Side-chain requirements of a nanobody against GrsT

A helical glutamate on the gramicidin S biosynthesis protein GrsT meets a run of backbone from the starting nanobody's CDR2 loop. CDR1 rests nearby, while CDR3 reaches across a largely hydrophobic surface. All structures and outcomes here come from computation, with no laboratory measurement.

Target: MTQLTLLCLPYSGASAMVYSRWRRKLPQWLQLSPVELPGRGARYAEPLHTDMRELARQLAVEIRTSLRTPYALFGHSLGALLACELAHALRALGCPEPVALFASGTAAPTLRTDYDRGFADPKTDEQLIEQLRTLNGTSEEVLANQELMSLTLPILRADFLLCGRFRPLQRPLLNCPVHVLGGKADRATSEQLIGWRKETQGSFSVDMLAGGHFFIHEHEAKVLSLIKGHLEVHRRRHLQPEAAAAL

Starting nanobody: QVQLQESGGGLVQAGGSLRLSCAASGSINRFNIMGWYRQAPGKEREFVAGILSRGGTLYADSVKGRFTISRDNAKNTVYLQMNSLKPEDTAVYYCAVINVFLILYGIGGDSAVYYWGQGTQVTVSS

Predicted complex (target, then binder):
């Protein structure tokens, strides 16, 4: 019986379906629910968003209508910031807070730098391609594929604007645990990851894994073990059939 | 859900040709690449070739110029024409539905694949 839902938010330029393989690797009490964003996947025909807070509000309205269990949020990179904003938007709608927020692979909202704000203007195709080449190691074969570039670059451009234009607001802290994941070879430093502690009054953890920015795929088994472990503790302490039905 | 059915494997002499087919059942959308991976004994699976819904193609360096991927959208089928075959091409060939977003970030191998076929053996004798 599903006792808990894991809502997963995608990273920049991606569909939430990048996590679809997790579904078969999670226990039956934990249901994976990828949160697809407008402008990609099954929502391709909907306009892309460039304002993080407005996107979070829209997703919160949509999720409220379908959510039937207690839930956790997971997000990587852009998705971590969006998951945090989504938690606040859900609370503003009168929904329960998530049982935990998993924030992966990006600096805490208050420790974002002038470098991050440099993405506040739209990038050209050439700028996006150069960034994929130099920062992500995307092969020239992929970058030369016109069909692939015309499909993905608009999504990537909009998602970079979400990150670059995002500014955190002063607001009541979350009360749920915040669990942070980071890559030892990623740009986000331990200090920037630890800064997520300031987003919650609840418990806090940081786990540093081997690998670069995409450690969530490179070390998938460890990532899932950490998520399952934290949620199992919550499940044993707090979740009962009566509590799940109260949502 | 998508199911993939490969056919066309077999034994061929070096320098010869072989054509693999992969029929897909279910929905394939514009954010999927249909393609081929291969695995030689004792090696990791490696990407071979992929094709997007509008015909854009991707090839591994080791097969470029020798292999050609194509698709028939009406039949929901992809083909891999393998020419100038070498003993090094000996492997089990797997049809795959591949995530464009993971390929965009250089995330290859098993992590990039939504669905695998069961595999078909290709053996190139010297």
């Amino acid at each position: 019986m599903t006792q808990l839902t894991l809502l997963c938010l995608p990273y920049s330029g991606a569909s939430a379906m990048v996590y679809s393989r997790w579904r078969r690797k999670l226990p039956q009490w934990l249901q994976l629910s990828p949160v697809e964003l407008p402008g990609r996947g099954a929502r391709y025909a909907e306009p892309l968003h460039t304002d993080m807070r407005e996107l979070a509000r829209q997703l919160a309205v949509e999720i409220r209508t379908s959510l039937r269990t207690p839930y956790a949020l997971f997000g990587h990179s852009l998705g971590a910031l969006l998951a945090c904003e989504l938690a606040h938007a859900l609370r503003a709608l009168g929904c329960p807070e998530p049982v935990a927020l998993f924030a992966s692979g990006t600096a805490a909202p208050t420790l974002r730098t002038d470098y991050d704000r440099g993405f506040a203007d739209p990038k050209t195709d050439e700028q996006l391609i150069e960034q994929l080449r130099t920062l992500n190691g995307t092969s020239e074969e992929v970058l030369a594929n016109q069909e692939l570039m015309s499909l993905t670059l608009p999504i990537l451009r909009a998602d970079f604007l979400l990150c670059g234009r995002f500014r955190p607001l002063q607001r009541p802290l979350l009360n749920c645990p915040v669990h942070v994941l980071g890559g030892k070879a990623d740009r986000a430093t331990s200090e920037q990851l630890i800064g997520w502690r300031k987003e919650t009054q609840g418990s806090f953890s940081v786990d540093m894994l081997a690998g670069g920015h995409f450690f969530i795929h490179e070390h998938e088994a460890k990532v899932l073990s950490l998520i399952k472990g934290h949620l199992e503790v919550h499940r044993r302490r707090h979740l009962q059939p009566e509590a799940a039905a109260a949502l | 859900q998508v199911q993939l059915q490969e056919s066309g494997g077999g034994l061929v002499q070096a320098g010869g040709s072989l054509r693999l087919s992969c029929a897909a059942s279910g929905s394939i959308n514009r954010f999927n690449i249909m393609g081929w991976y291969r695995q030689a004994p004792g090696k990791e699976r490696e990407f071979v070739a992929g094709i997007l819904s509008r015909g854009g193609t991707l090839y591994a360096d080791s097969v470029k110029g020798r292999f050609t991927i194509s698709r028939d959208n009406a039949k929901n089928t992809v083909y891999l024409q393998m020419n100038s075959l070498k003993p090094e091409d000996t492997a089990v060939y797997y049809c795959a539905v591949i995530n464009v977003f993971l390929i965009l970030y250089g995330i290859g191998g098993d992590s990039a694949v939504y669905y695998w076929g069961q595999g078909t053996q290709v053996t190139v004798s010297s």

Numbering is sequential along each chain, not by an antibody scheme. Substitutions are always in the binder and are made on the incumbent, the best design so far.

The binder with F31S+L52V+V113Q+Y114H is predicted to bind far more weakly than the starting design. In CDR1, F31 lies against target R40, G41, Y44, L151 and I155, whereas serine only grazes G41. V52 also loses target L148. A new hydrogen bond from H114 to target S20 apparently cannot compensate.

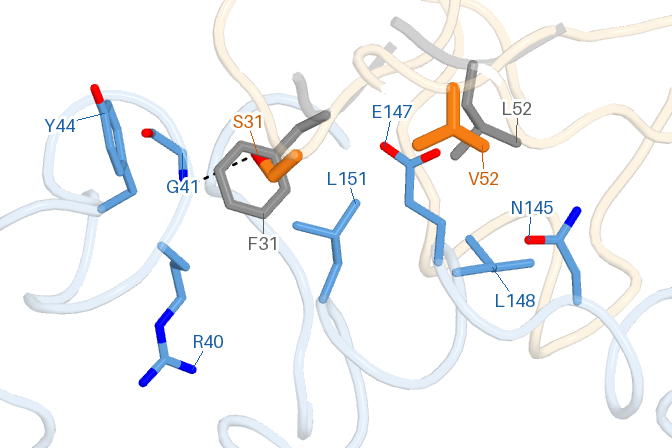
F31S and L52V near target Y44, E147 and L151, with old side chains gray, new ones orange and target residues blue. Each close-up shows one of several predicted models, with close polar atoms joined by dashes; the text follows the consensus of the predictions, so the two can differ.

The L58A+I103T+D110Q variant loses much of its predicted affinity. L58 in CDR2 covers target E141, V142 and N145, which alanine no longer reaches, and T103 in CDR3 scarcely meets V142. Uncovering that valine from both loops is a plausible cause.

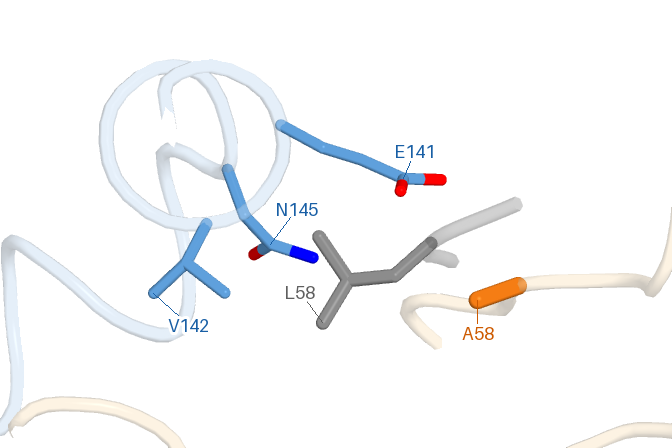
L58A beside target E141, V142 and N145.

R30V+S53R+G56K+G106Y is classed as strongly affinity-reducing in the prediction. No reliable pose emerges, so contacts cannot explain the result. Bulk may be unwelcome at G56, whose backbone bonds to target E147, or at G106, beside target T138.

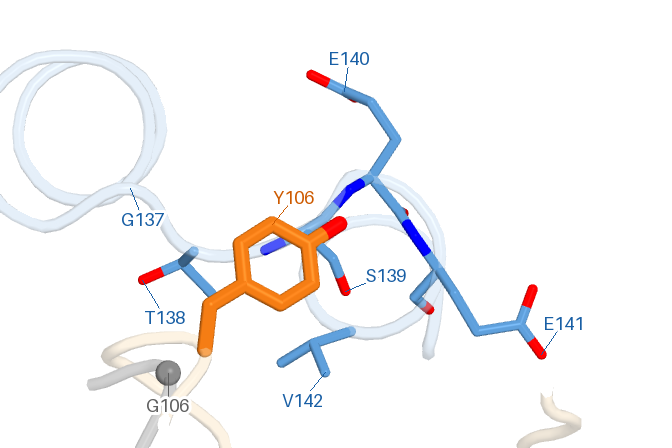
G106Y, laid onto the incumbent's pose, near target T138 and V142.

Taken together, R30G+F31N+S53E+L58G appears to disfavor modelled binding heavily. G30 gives up target Y44, N31 retains only that residue, and G58 loses steady contact. The backbone bonds from binder T57 and Y59 to target N145 and E141 also disappear, suggesting that CDR2 loosens.

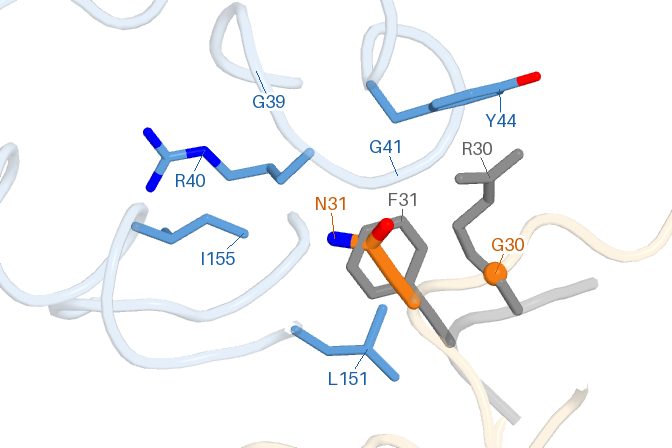
F31N and R30G near target R40, Y44 and L151.

Adding S53E+I107Y+Y114E should leave predicted binding about the same. E53 keeps the bond to target E147, which uses backbone and so may tolerate a like charge. In CDR3, Y107 trades contact with target F214 for a hydrogen bond to H217, while E114 largely releases M17.

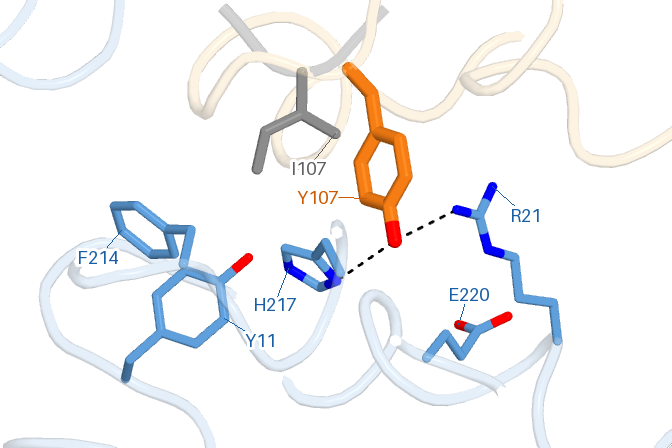
I107Y near target F214 and H217.

Compared with the incumbent, the binder carrying L52Y+R54W+T57V+L104N shows a large loss of predicted affinity. Without a dependable pose, the cause stays open. Aromatic rings might crowd CDR2, and polar asparagine may poorly replace L104 against target L132 and T152.

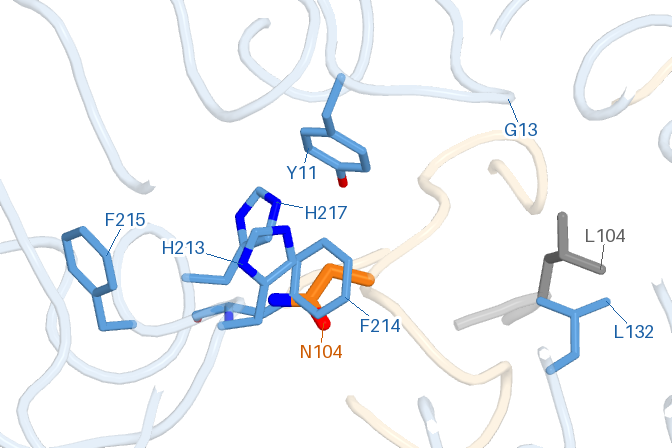
L104N, laid onto the incumbent's pose, near target Y11, L132 and F214.

The binder with S53D+I107L+D110R is predicted to match the incumbent. D53 preserves the backbone bond to target E147, and L107 covers F214 and H217 as isoleucine does. Position 110 hardly engages the target here, which may explain why charge reversal is tolerated.

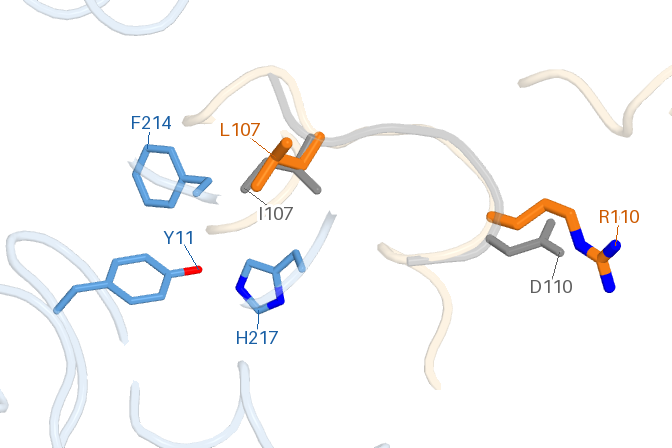
I107L and D110R near target Y11, F214 and H217.

The N99D+F101W+L104I+Y114A variant keeps its predicted affinity. W101 holds most of the phenylalanine's CDR3 contacts, adding target L156 and a hydrogen bond to the G13 backbone. I104 reproduces leucine's contacts, A114 still meets target M17, and D99 bonds to target S15. The additions bring no evident net benefit.

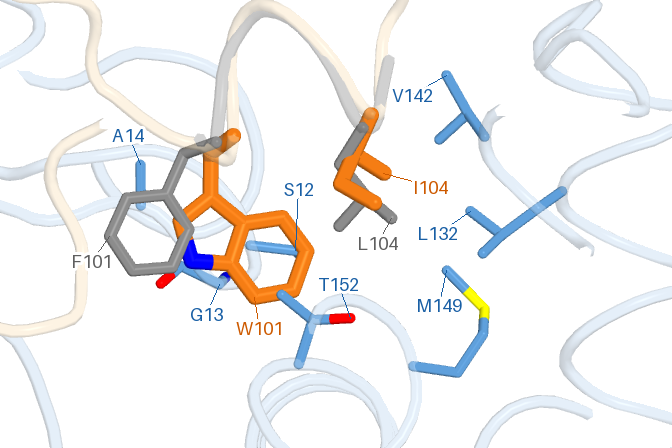
F101W and L104I near target G13, A14, L132 and T152.

L52W+G56Y+I103Y+V113T falls in the strongly affinity-reducing class, as computed. The complex cannot be placed with confidence. Large rings at 52 and 56 may obstruct the backbone's approach to target E147, although Y103 could equally be responsible.

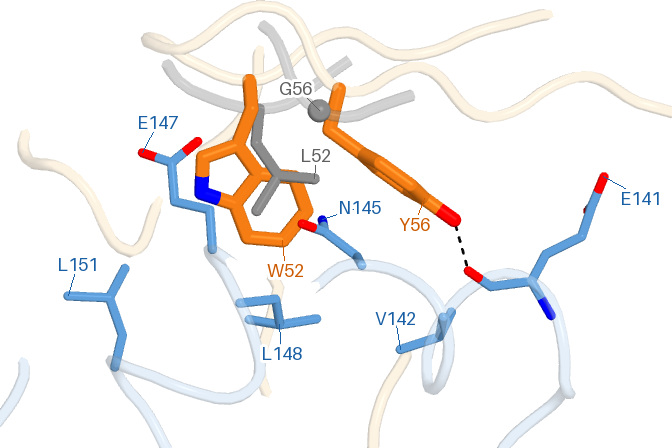
L52W and G56Y near target N145, E147 and L148.

As a set, F31V+D110S+S111V appears to disfavor predicted binding. Valine keeps only target L151 from the broad F31 footprint, and neighboring binder R30 loses that leucine. V111 gains target H217, but probably too little to replace the ring.

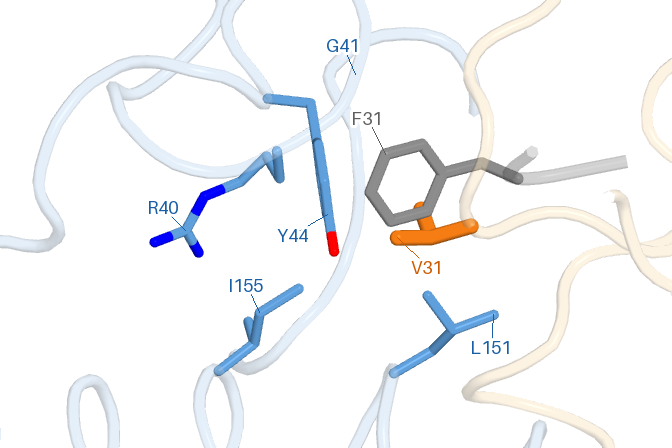
F31V near target R40, Y44, L151 and I155.

Adding L104V+S111N+Y114D is expected to make binding tighter. V104 retains target L132, T152 and the backbone bond to T138, and adds L148. Further along CDR3, N111 and D114 form backbone-mediated hydrogen bonds with target R21 and R24. Polar and acidic residues plausibly suit this basic helix, though no substitution is isolated. This design becomes the incumbent.

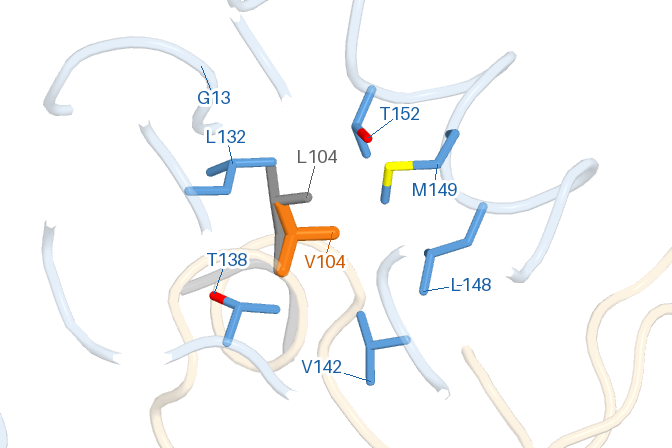
L104V near target L132, T138, L148 and T152.

Against this incumbent, the binder carrying R30Y+R54K+L58T+N111F shows a steep loss of computed affinity. K54 preserves the contacts with target E147, but Y30 loses L151 and F111 loses the R21 bond. T58 only brushes target E141 and N145, and binder T57 again loses its N145 bond.

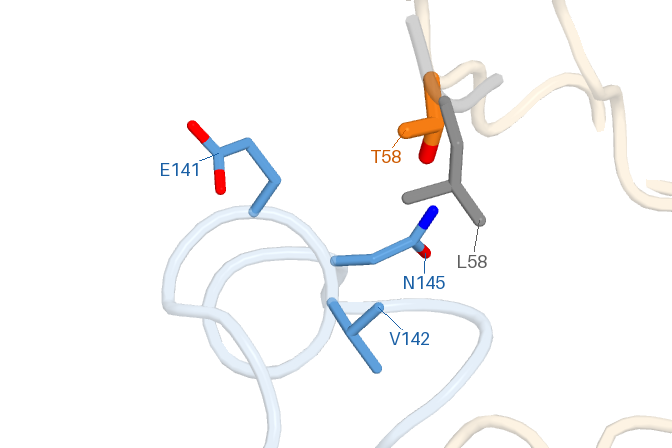
L58T beside target E141, V142 and N145.

The binder with L52G+I103L+Y105A is predicted to be comparable to the incumbent. Alanine surrenders the tyrosine's contacts with target Y11, S12, L132, L135 and F214, keeping only a backbone bond to N136. G52 releases target L148, but binder I33 takes it up, and L103 still covers V142. Repacking may offset the losses.

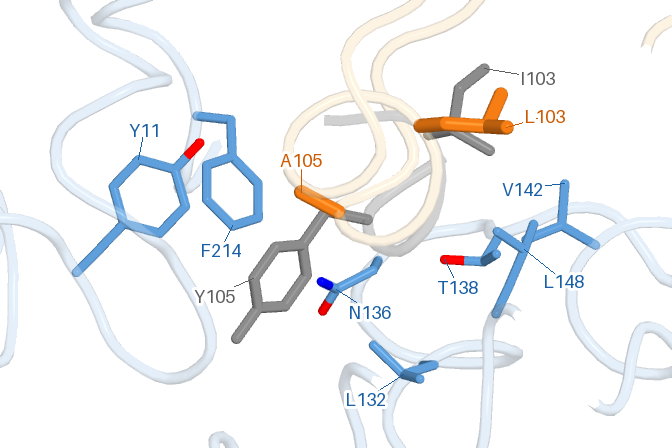
Y105A and I103L near target Y11, N136, V142 and F214.

The N32Y+L52G+V100I+Y105N variant gains predicted affinity. Y32 in CDR1 settles against target M17, while I100 holds L148, again joined by binder I33. N105 keeps target Y11 and F214 and hydrogen-bonds to N136 and the G13 backbone, suggesting that a compact amide suits this partly polar recess. The credit is shared, and all four substitutions are carried forward.

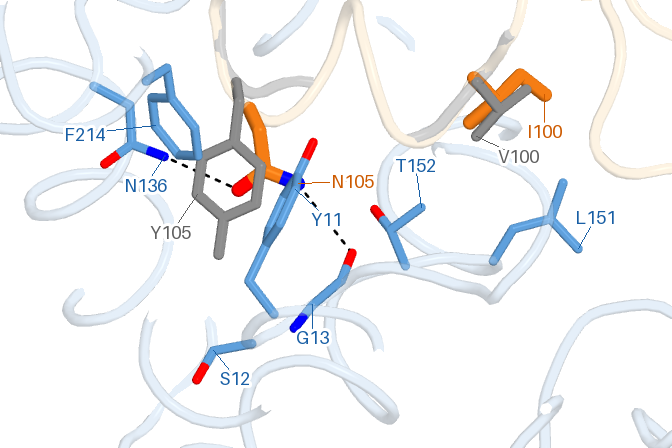
Y105N and V100I near target Y11, G13, N136 and L151.

G52L+I100V+L102G+N105Y is computed to be affinity-reducing. Three of these reverse the preceding substitutions, and Y105 loses the bonds to target N136. G102 also abandons target V18 and H217, so the decline cannot be assigned to the reversions alone.

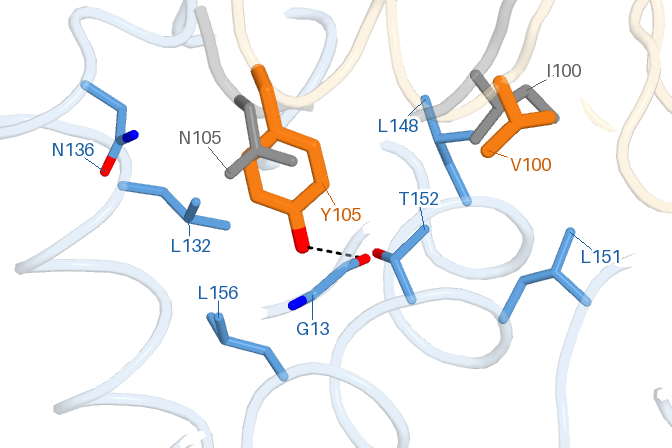
N105Y and I100V near target G13, N136 and L148.

In combination, F31L+I33K+G56Y appears to disfavor predicted binding sharply. L31 misses target R40, Y44 and L151, and charged K33 leaves hydrophobic L148. Y56 rests against target N145 and E147, but the backbone bonds from binder 53, 54 and 56 to E147 vanish, consistent with crowding.

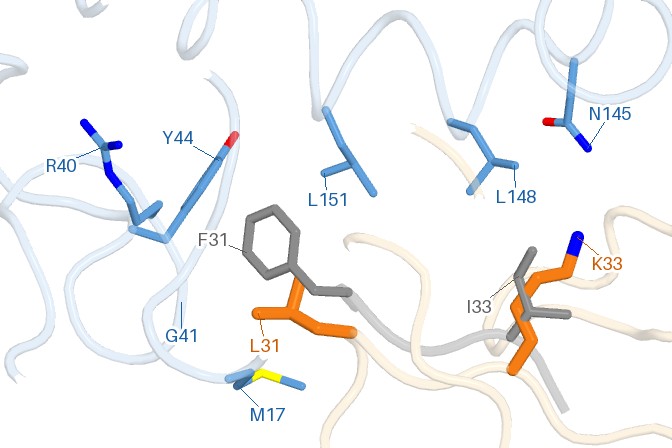
F31L and I33K near target M17, Y44, L148 and L151.

The best design overall is the starting nanobody with N32Y+L52G+V100I+L104V+Y105N+S111N+Y114D. It is predicted to bind better than the start, with a confidently modelled interface.

Final sequence: QVQLQESGGGLVQAGGSLRLSCAASGSINRFYIMGWYRQAPGKEREFVAGIGSRGGTLYADSVKGRFTISRDNAKNTVYLQMNSLKPEDTAVYYCAVINIFLIVNGIGGDNAVDYWGQGTQVTVSS

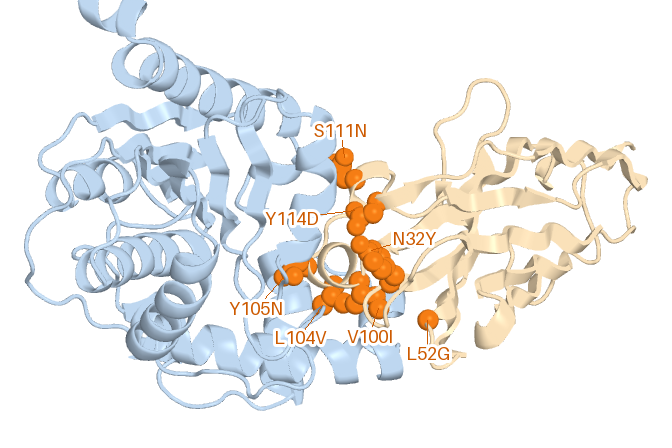
The final complex, with the target pale blue, the binder pale orange and side chains differing from the start as orange spheres.

Because substitutions always come in groups, the preferences of this target are inferences. The predictions favor keeping binder F31 against target R40, G41, Y44 and L151, and binder L58 against E141, V142 and N145; every design replacing either fares worse. They also favor leaving binder 53 to 56 free to offer backbone bonds to target E147, with glycine at 56 and no aromatic ring at 52. Position 53 accepts acidic side chains.

In CDR3, the predictions favor hydrophobic residues from 100 to 104, facing target V18, L132, L148, T152 and I155, including an aromatic at 101 and an aliphatic at 104. The best design pairs these with Y32 on target M17, asparagine at 105 beside N136, and polar residues at 111 and 114 along the helix bearing S20 and R21. Position 107 accepts several large side chains beside target H217. The changes to avoid are chiefly those that shrink the contacts at 31 and 58 or crowd the CDR2 backbone.